# Mutations of a minibinder against a bacterial SurA N-terminal domain-containing protein

Target sequence: MSVGRSKVKKKVPVLIFFLFFSLQSAEIIETVVANLNGRAITYSEIIQEGELINIENNIPPDTALNQELKKKILDLVIFRIIAFQEAKSQNITVEDETVQKKVKTYKTNIYMPDFLKKYEISDLEFNTMIKMRLLGDKLTEDFVERRFKDKEPSYEEVTKAVSEWQKNLFKKQRLVFYSIP

Starting minibinder: SIILRFAQKELEEEIEKLIEYLEENHGIDFDDDDDDADADNDIIKTVQEYARAFRALAEDDDDDNYSQFQFMLLFLAVLLSAIDEADDDDDD

In silico complex, binder last:
């Protein structure tokens, strides 16, 4: 009956509770599907991105994703992170007006309010997400313009060059892949 | 970007070929506004939604949408693989 009189009182029960909560949180909350330069990328981030892609295409966000789609979404998430870093190093920017126009377009989608609420995405966070997308697009455009200057390439030539360029960007990173559930 | 716009038009043609393949080989009707197969064919519904989204985006060709169309083709190709797999199981 004498448990409560330590000078830091009840530390043991609180510490045990935090340990159990932490273990269950690691098991229940997230599976890490990749590590990019020390940054964990989680399964929940893949699902969130898949829902947003569906919304962008006027598809219900809870539309199921098969394993191959999940792998492609993971590559997209990784590319957007790398492209944001690469855009910064190259002084590539997008105008705030362009970001705001795109944000307004997304917010007219009927699924967007529930999506933003579900993931607790603030206005600032959403602006950053859209900016990262636009920067990735602009970085890709700049690459294509440099690669094919004064040429008229086919879509296959452009697609192959972009794919190889993205693979080279990935090779420069400390990137580890894990199983996707 | 003029180069991406040219590549985008060719990519639009490839997506249209894929949609035609799905109509001809799997009987998917992309003009059907009634969802008769919603209960058991989530993949078919998803393909129909992507094809409708593609046609709406291609019709309104104001922006450079190469990356968007590239992802649509990729997603449709992945979904086609899944449809072909299911049809092989159900073919008589």
């Amino acid at each position: 009956m004498s448990v409560g009189r330590s000078k830091v009182k009840k530390k043991v029960p609180v510490l045990i509770f935090f340990l159990f909560f932490s273990l269950q949180s690691a098991e229940i909350i997230e599976t890490v599907v990749a590590n990019l330069n020390g940054r964990a990328i989680t399964y929940s981030e893949i699902i969130q991105e898949g829902e947003l892609i569906n919304i962008e295409n006027n598809i219900p966000p809870d539309t199921a994703l098969n394993q191959e789609l999940k792998k492609k979404i993971l590559d997209l998430v990784i590319f957007r992170i790398i492209a944001f870093q690469e855009a910064k190093s190259q002084n590539i920017t997008v105008e705030d007006e362009t970001v705001q126009k795109k944000v307004k377009t997304y917010k007219t989608n009927i699924y967007m309010p529930d999506f933003l609420k579900k993931y607790e995405i603030s206005d600032l966070e959403f602006n950053t997400m859209i900016k990262m997308r636009l920067l990735g697009d602009k970085l890709t455009e700049d690459f294509v313009e440099r690669r094919f200057k004064d040429k008229e390439p086919s879509y296959e030539e452009v697609t192959k060059a972009v794919s190889e360029w993205q693979k080279n960007l990935f090779k420069k990173q400390r990137l580890v892949f894990y199983s996707i559930p | 970007s003029i180069i991406l716009r040219f590549a985008q038009k060719e990519l639009e043609e490839e997506i249209e070929k894929l949609i035609e393949y799905l109509e001809e080989n799997h009987g998917i009707d992309f003009d059907d506004d009634d969802d008769d197969a919603d209960a058991d064919n989530d993949i078919i519904k998803t393909v129909q939604e992507y094809a409708r989204a593609f046609r709406a985006l291609a019709e309104d060709d104001d922006d450079d949408n190469y990356s968007q169309f590239q992802f649509m083709l990729l997603f449709l190709a992945v979904l086609l693989s899944a449809i072909d797999e299911a049809d092989d199981d159900d073919d008589d």

The site on this SurA N-terminal domain-containing protein drew on two stretches of the target chain, each part helix and part loop. One, from I53 to L76, mixed aliphatic side chains with asparagines and charged residues. The other, from D137 to T159, was rich in acidic residues and included the rings of F148, P153 and Y155.

Each variant was made from the best design so far, called the parent, and compared with it. All structures and binding effects were computed predictions rather than experimental measurements.

## 1. V78->Y

The V78->Y mutant was predicted to bind the target less avidly than the parent. It placed a large phenol where a compact valine had sat in the binder's third helix. Neither design could be placed reliably on the target, so contacts could not explain the loss. Valine was retained.

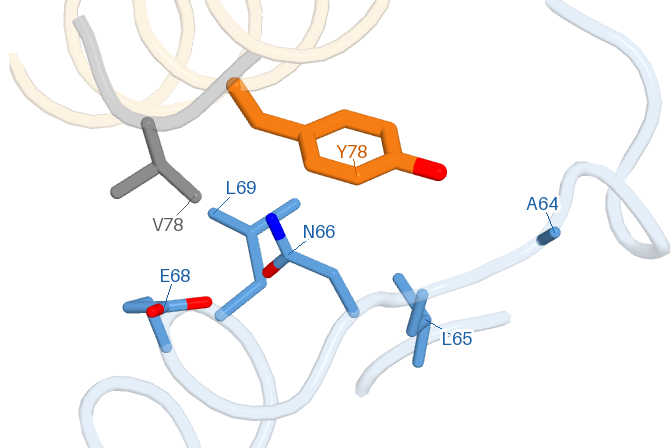
V78->Y near target N66, E68 and L69, with the old side chain in gray, the new one in orange and target residues in blue. In every panel, a dashed line is a polar contact in that particular model; the text counts only contacts that most of the models share.

## 2. Y50->Q/A82->Y

For predicted binding, Y50->Q/A82->Y was detrimental. The binder's second helix lost an aromatic ring while its third gained one. The binding geometry remained uncertain, and neither mutation could be blamed separately. Both were dropped.

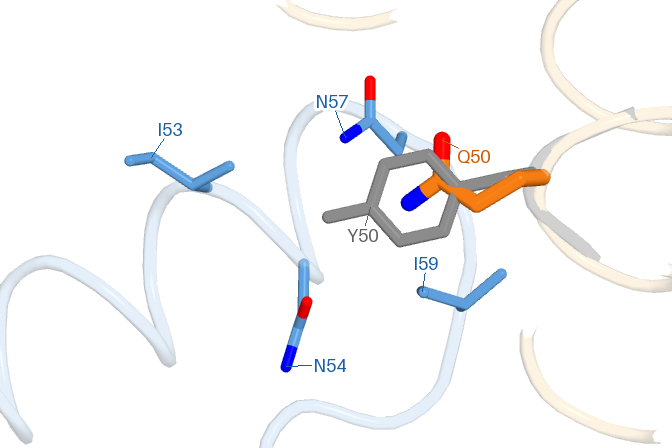
Y50->Q near target I53, N54, N57 and I59.

## 3. L4->T

The forecast for L4->T was worse binding. Threonine is smaller, more polar and less suited to a helix than leucine, and may have unsettled the binder's first helix, although no dependable complex was available to support that reading. Leucine stayed.

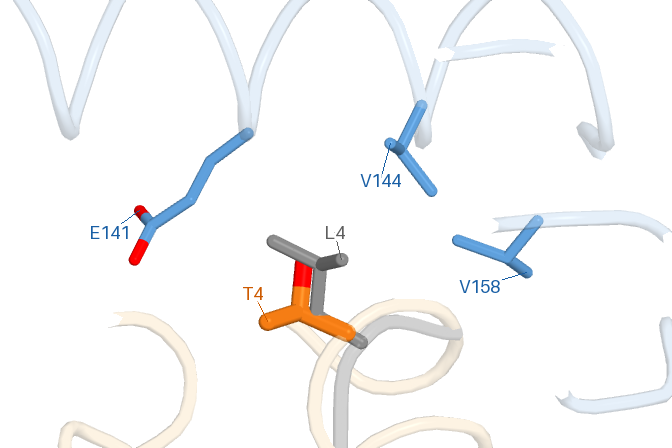
L4->T beside target E141, V144 and V158.

## 4. E20->D

The E20->D variant was computed to bind about as well as the parent. It shortened a side chain in the binder's first helix while preserving the charge, and the binding mode was still unresolved. The starting design remained the parent.

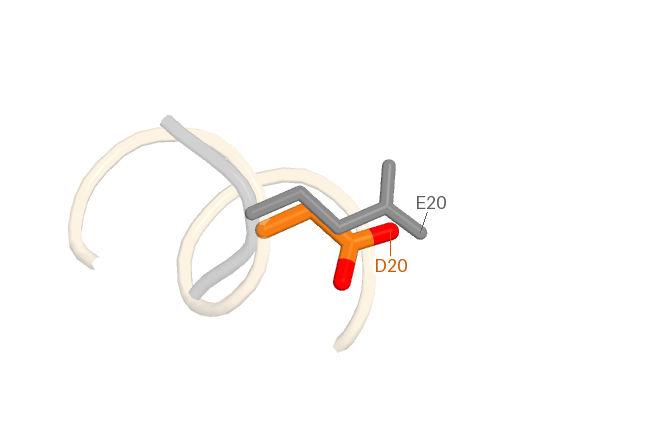
E20->D, with no target residue near enough to be drawn.

## 5. I3->P/E10->D

The binding prediction for I3->P/E10->D was a gain. A well-defined complex now emerged, with both new residues of the first helix at the interface. Binder P3 rested against target F148 and P153, while binder D10 lay against target S154 and Y155 and hydrogen-bonded to the Y155 backbone.

Proline is often tolerated in a helix's first turn and offers a nonpolar ring to neighbouring rings; the shorter aspartate may have suited a close approach to the target backbone. Their contributions were not separated, and both were carried forward.

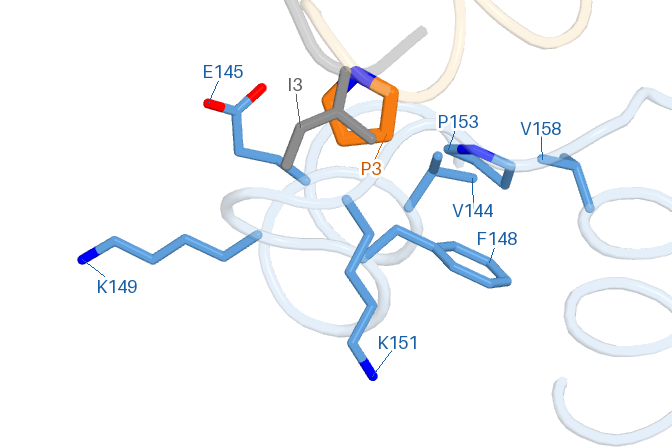
I3->P near target E145, F148 and P153.

## 6. Q68->N

The Q68->N mutant was expected to bind much as the parent did. In the third helix, binder Q68 had hydrogen-bonded to target N57 and the backbone of target E56, whereas the shorter asparagine only grazed E56. Those bonds apparently brought little net benefit, perhaps because water could replace them. Glutamine was kept.

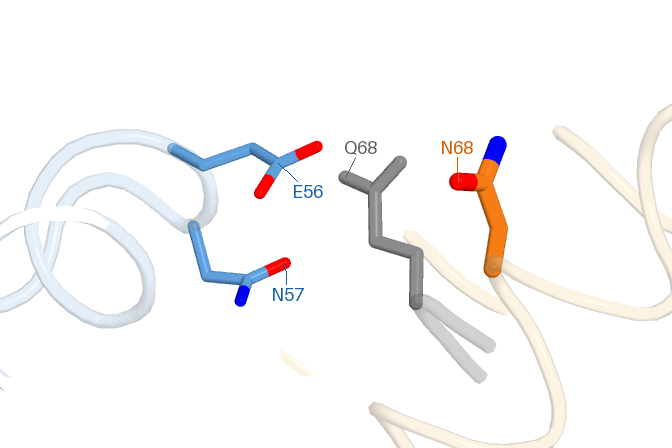
Q68->N beside target E56 and N57.

## 7. F6->H/D10->S

For modelled binding, F6->H/D10->S was beneficial. Binder H6 lay against target E152 as phenylalanine had, and binder S10 preserved the contacts with target S154 and Y155, including the hydrogen bond to the backbone.

These unchanged contacts did not explain the gain. A more polar ring beside glutamate, or removal of a negative charge near an acidic stretch, may have helped. The pair passed together into the new parent.

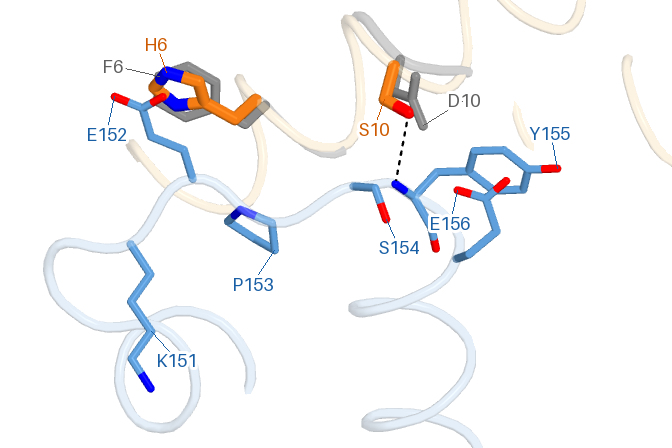
F6->H/D10->S along target E152, P153, S154 and Y155.

## 8. L4->F/A7->G

The forecast for L4->F/A7->G was much worse binding. Binder L4 had nestled against target E141 and V144, while binder A7 touched target V158 and shared a main-chain hydrogen bond with target P153. The variant no longer had a dependable position on the target. Phenylalanine may have crowded the interface, or glycine loosened the first helix. Both mutations were discarded.

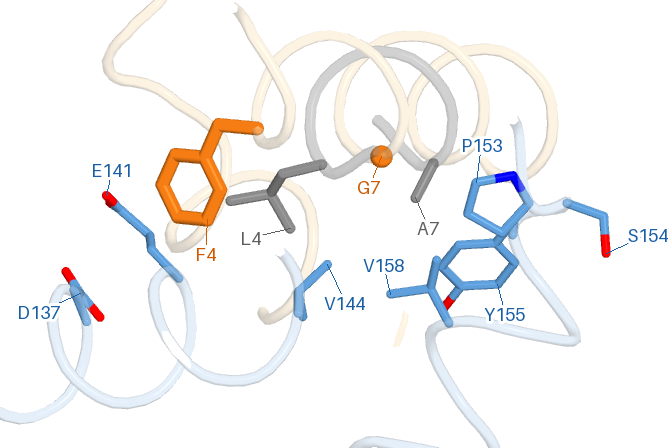
L4->F/A7->G near target E141, V144, P153 and V158.

## 9. A53->V

The A53->V variant was predicted to be a stronger binder than the parent. This second-helix residue still met target N57, but its surroundings rearranged. Binder T46 gained contact with target I59, and binder E49 a hydrogen bond to target N58. Binder Y50 traded its hydrogen bond to target N54 for packing against N57, which binder M72 ceased to touch.

The modest extra bulk plausibly seated the helix better. This variant became the parent.

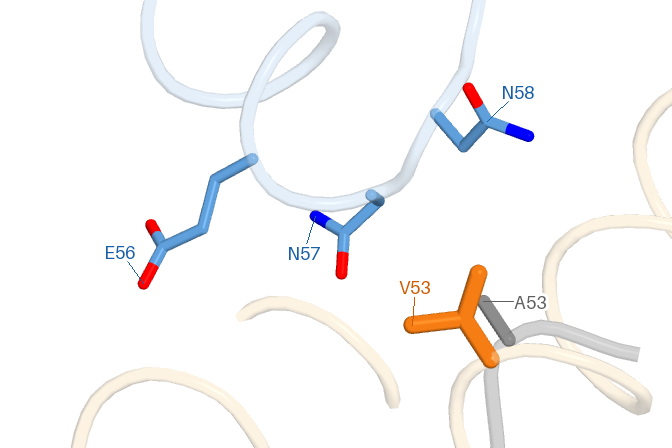
A53->V beside target E56, N57 and N58.

## 10. D42->P

The binding prediction for D42->P was essentially no change. Neither residue made lasting contact with the target from this position in the second helix. Binder F75 lost its contact with target L65, apparently at little cost. The mutation was not adopted.

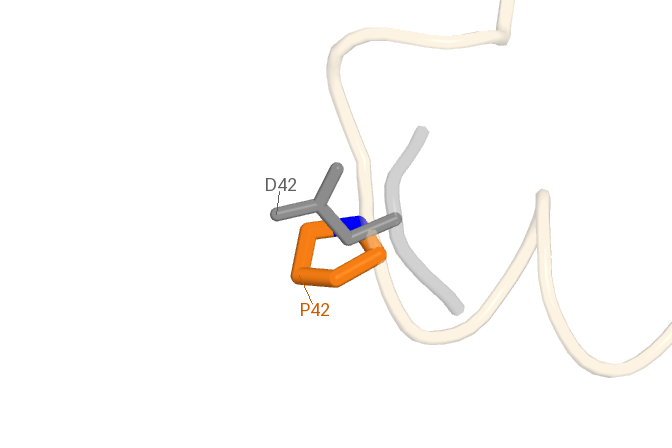
D42->P, with no target residue close enough to appear.

## 11. E49->R

The E49->R mutant was expected to bind about as avidly as the parent. In the second helix, binder E49 had touched target I59 and hydrogen-bonded to target N58. Arginine gave up that bond but lay along target I59 and P60. The exchange seemed even, suggesting little preference for charge here, and glutamate stayed.

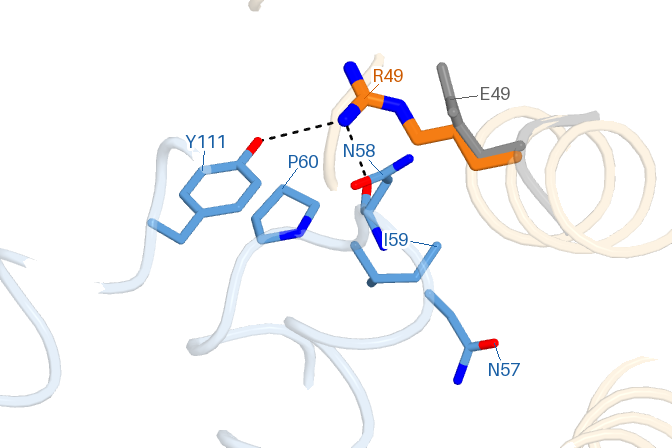
E49->R near target N58, I59 and P60.

## 12. H6->R

For predicted binding, H6->R was severely detrimental. Binder R6 kept the contact with target E152 and added a salt bridge to it, and binder V78 gained contact with target E68. However, binder A7 and S10 lost their hydrogen bonds to the backbone of target P153 and Y155, respectively, and binder F75 parted from target L65.

Accommodating the long arginine probably disturbed the first helix's alignment, at a cost the ion pair could not repay. Histidine was retained.

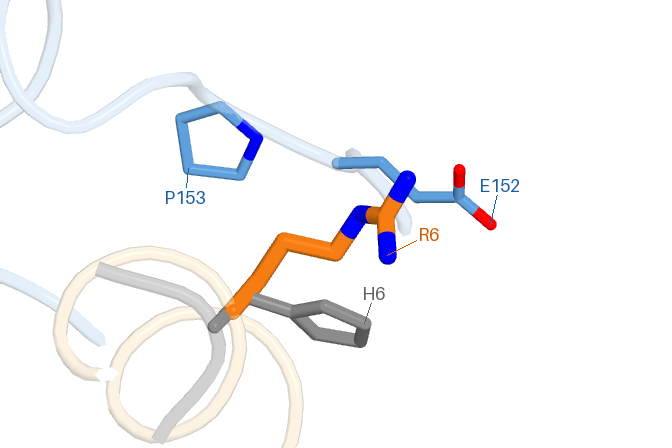
H6->R beside target E152 and P153.

## 13. S10->F

The forecast for S10->F was far weaker binding. Binder S10 had fitted against target S154 and Y155, bonding to the latter's backbone; with phenylalanine, no reliable complex emerged. The ring lacks serine's hydroxyl and was probably too large for the space. Serine stayed.

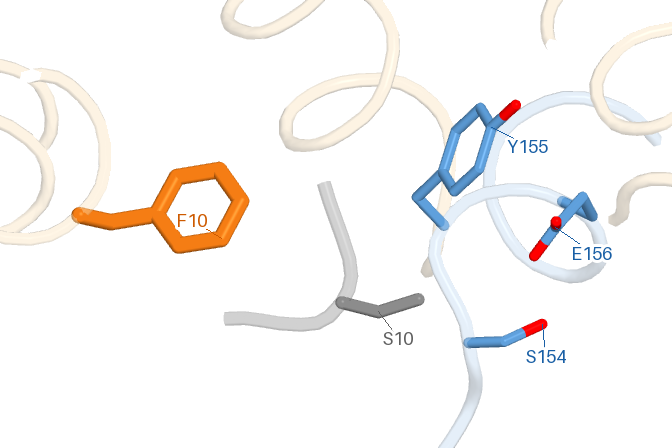
S10->F superimposed on the parent's pose, beside target S154, Y155 and E156.

## 14. A7->H

The A7->H variant was modelled as a much weaker binder than the parent. Binder A7 had sat against target V158, close enough for its main chain to bond with that of target P153. Histidine left the binding mode undefined, presumably because its ring prevented so close an approach. Alanine was kept.

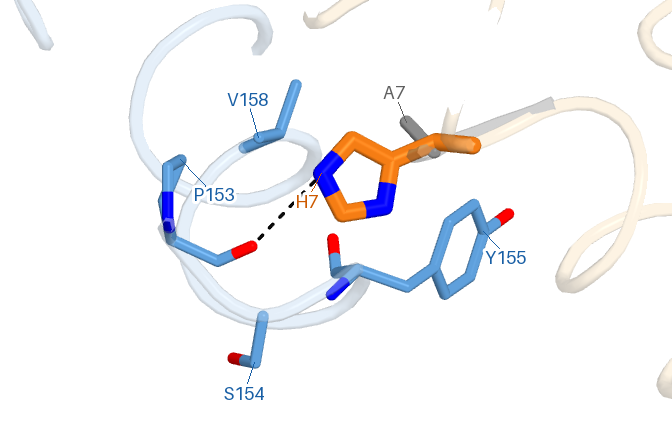
A7->H near target P153, S154, Y155 and V158.

## 15. V53->I

The binding prediction for V53->I was a loss. The binder's isoleucine touched target N57 as valine had, but binder Q68 no longer rested on target E56. Since valine had also surpassed alanine, the position appeared to favor an intermediate size. The parent was unchanged.

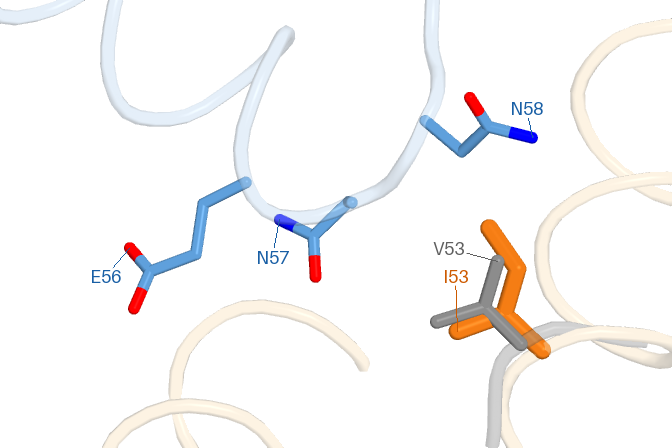
V53->I beside target E56, N57 and N58.

## 16. Y66->A

The Y66->A mutant was predicted to bind far more avidly than the parent. In the third helix, binder Y66 had only brushed target Y155, V158 and T159. Alanine instead settled against target D137 and E141, with its backbone hydrogen-bonded to E141.

The binder shifted on the target. Its D42, I43 and T46 gained contacts with target A64, N66 and T63, respectively, while its S1 and L4 left target E141, and L4 also left target V144. The tyrosine had probably obstructed a better overall fit. The mutation was kept.

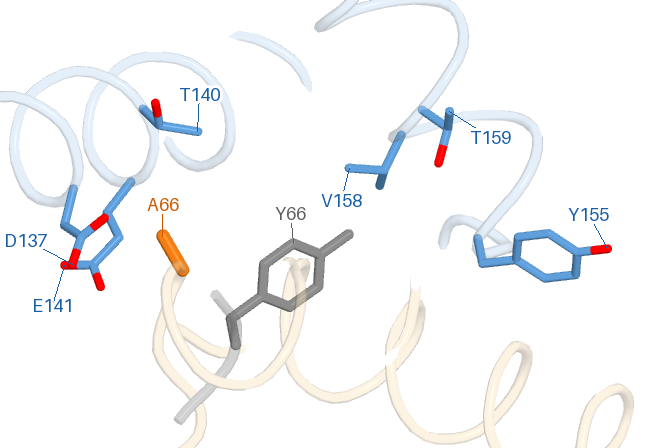
Y66->A near target D137, E141, Y155, V158 and T159.

## The resulting design and the target's preferences

The best design combined I3->P/F6->H/E10->S/A53->V/Y66->A. It had a confidently modelled interface and was predicted to bind far better than the starting minibinder.

Final sequence: SIPLRHAQKSLEEEIEKLIEYLEENHGIDFDDDDDDADADNDIIKTVQEYARVFRALAEDDDDDNASQFQFMLLFLAVLLSAIDEADDDDDD

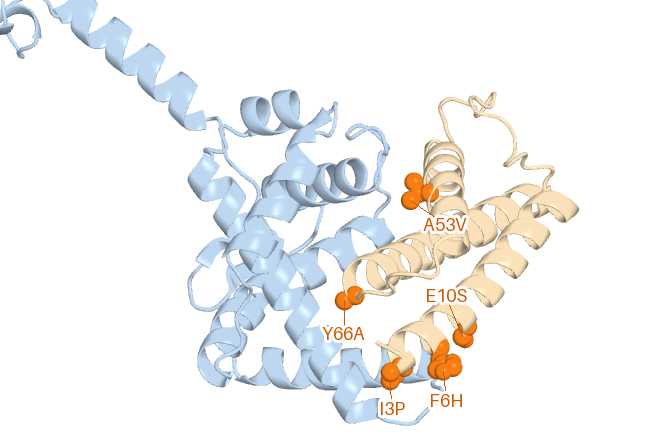
The final complex, with the target in pale blue, the binder in pale orange and side chains that differ from the start as orange spheres.

The predictions favored a first helix lying close along target E152 to Y155. On the binder, this meant proline at position 3 against target F148 and P153, histidine at 6, alanine at 7 and a small hydrogen-bonding residue at 10. Bulky rings at 7 or 10 were best avoided, as was arginine at 6, despite its salt bridge.

In the second helix, they favored a medium-sized valine at binder position 53, against target N57 and I59, supported by hydrogen bonds from binder T46, Y50 and R52. In the third, they favored alanine over tyrosine at 66. Nonpolar binder residues completed the modelled interface, though most were never varied: F69 and L76 met target Y155, F71 met target I59, and L74 and V78 met target L69. Binder positions 20, 42, 49 and 68 tolerated the mutations tried before the pose shifted. Overall, the predictions favored side chains sized to let the helices sit close and preserve their hydrogen bonds to the target backbone.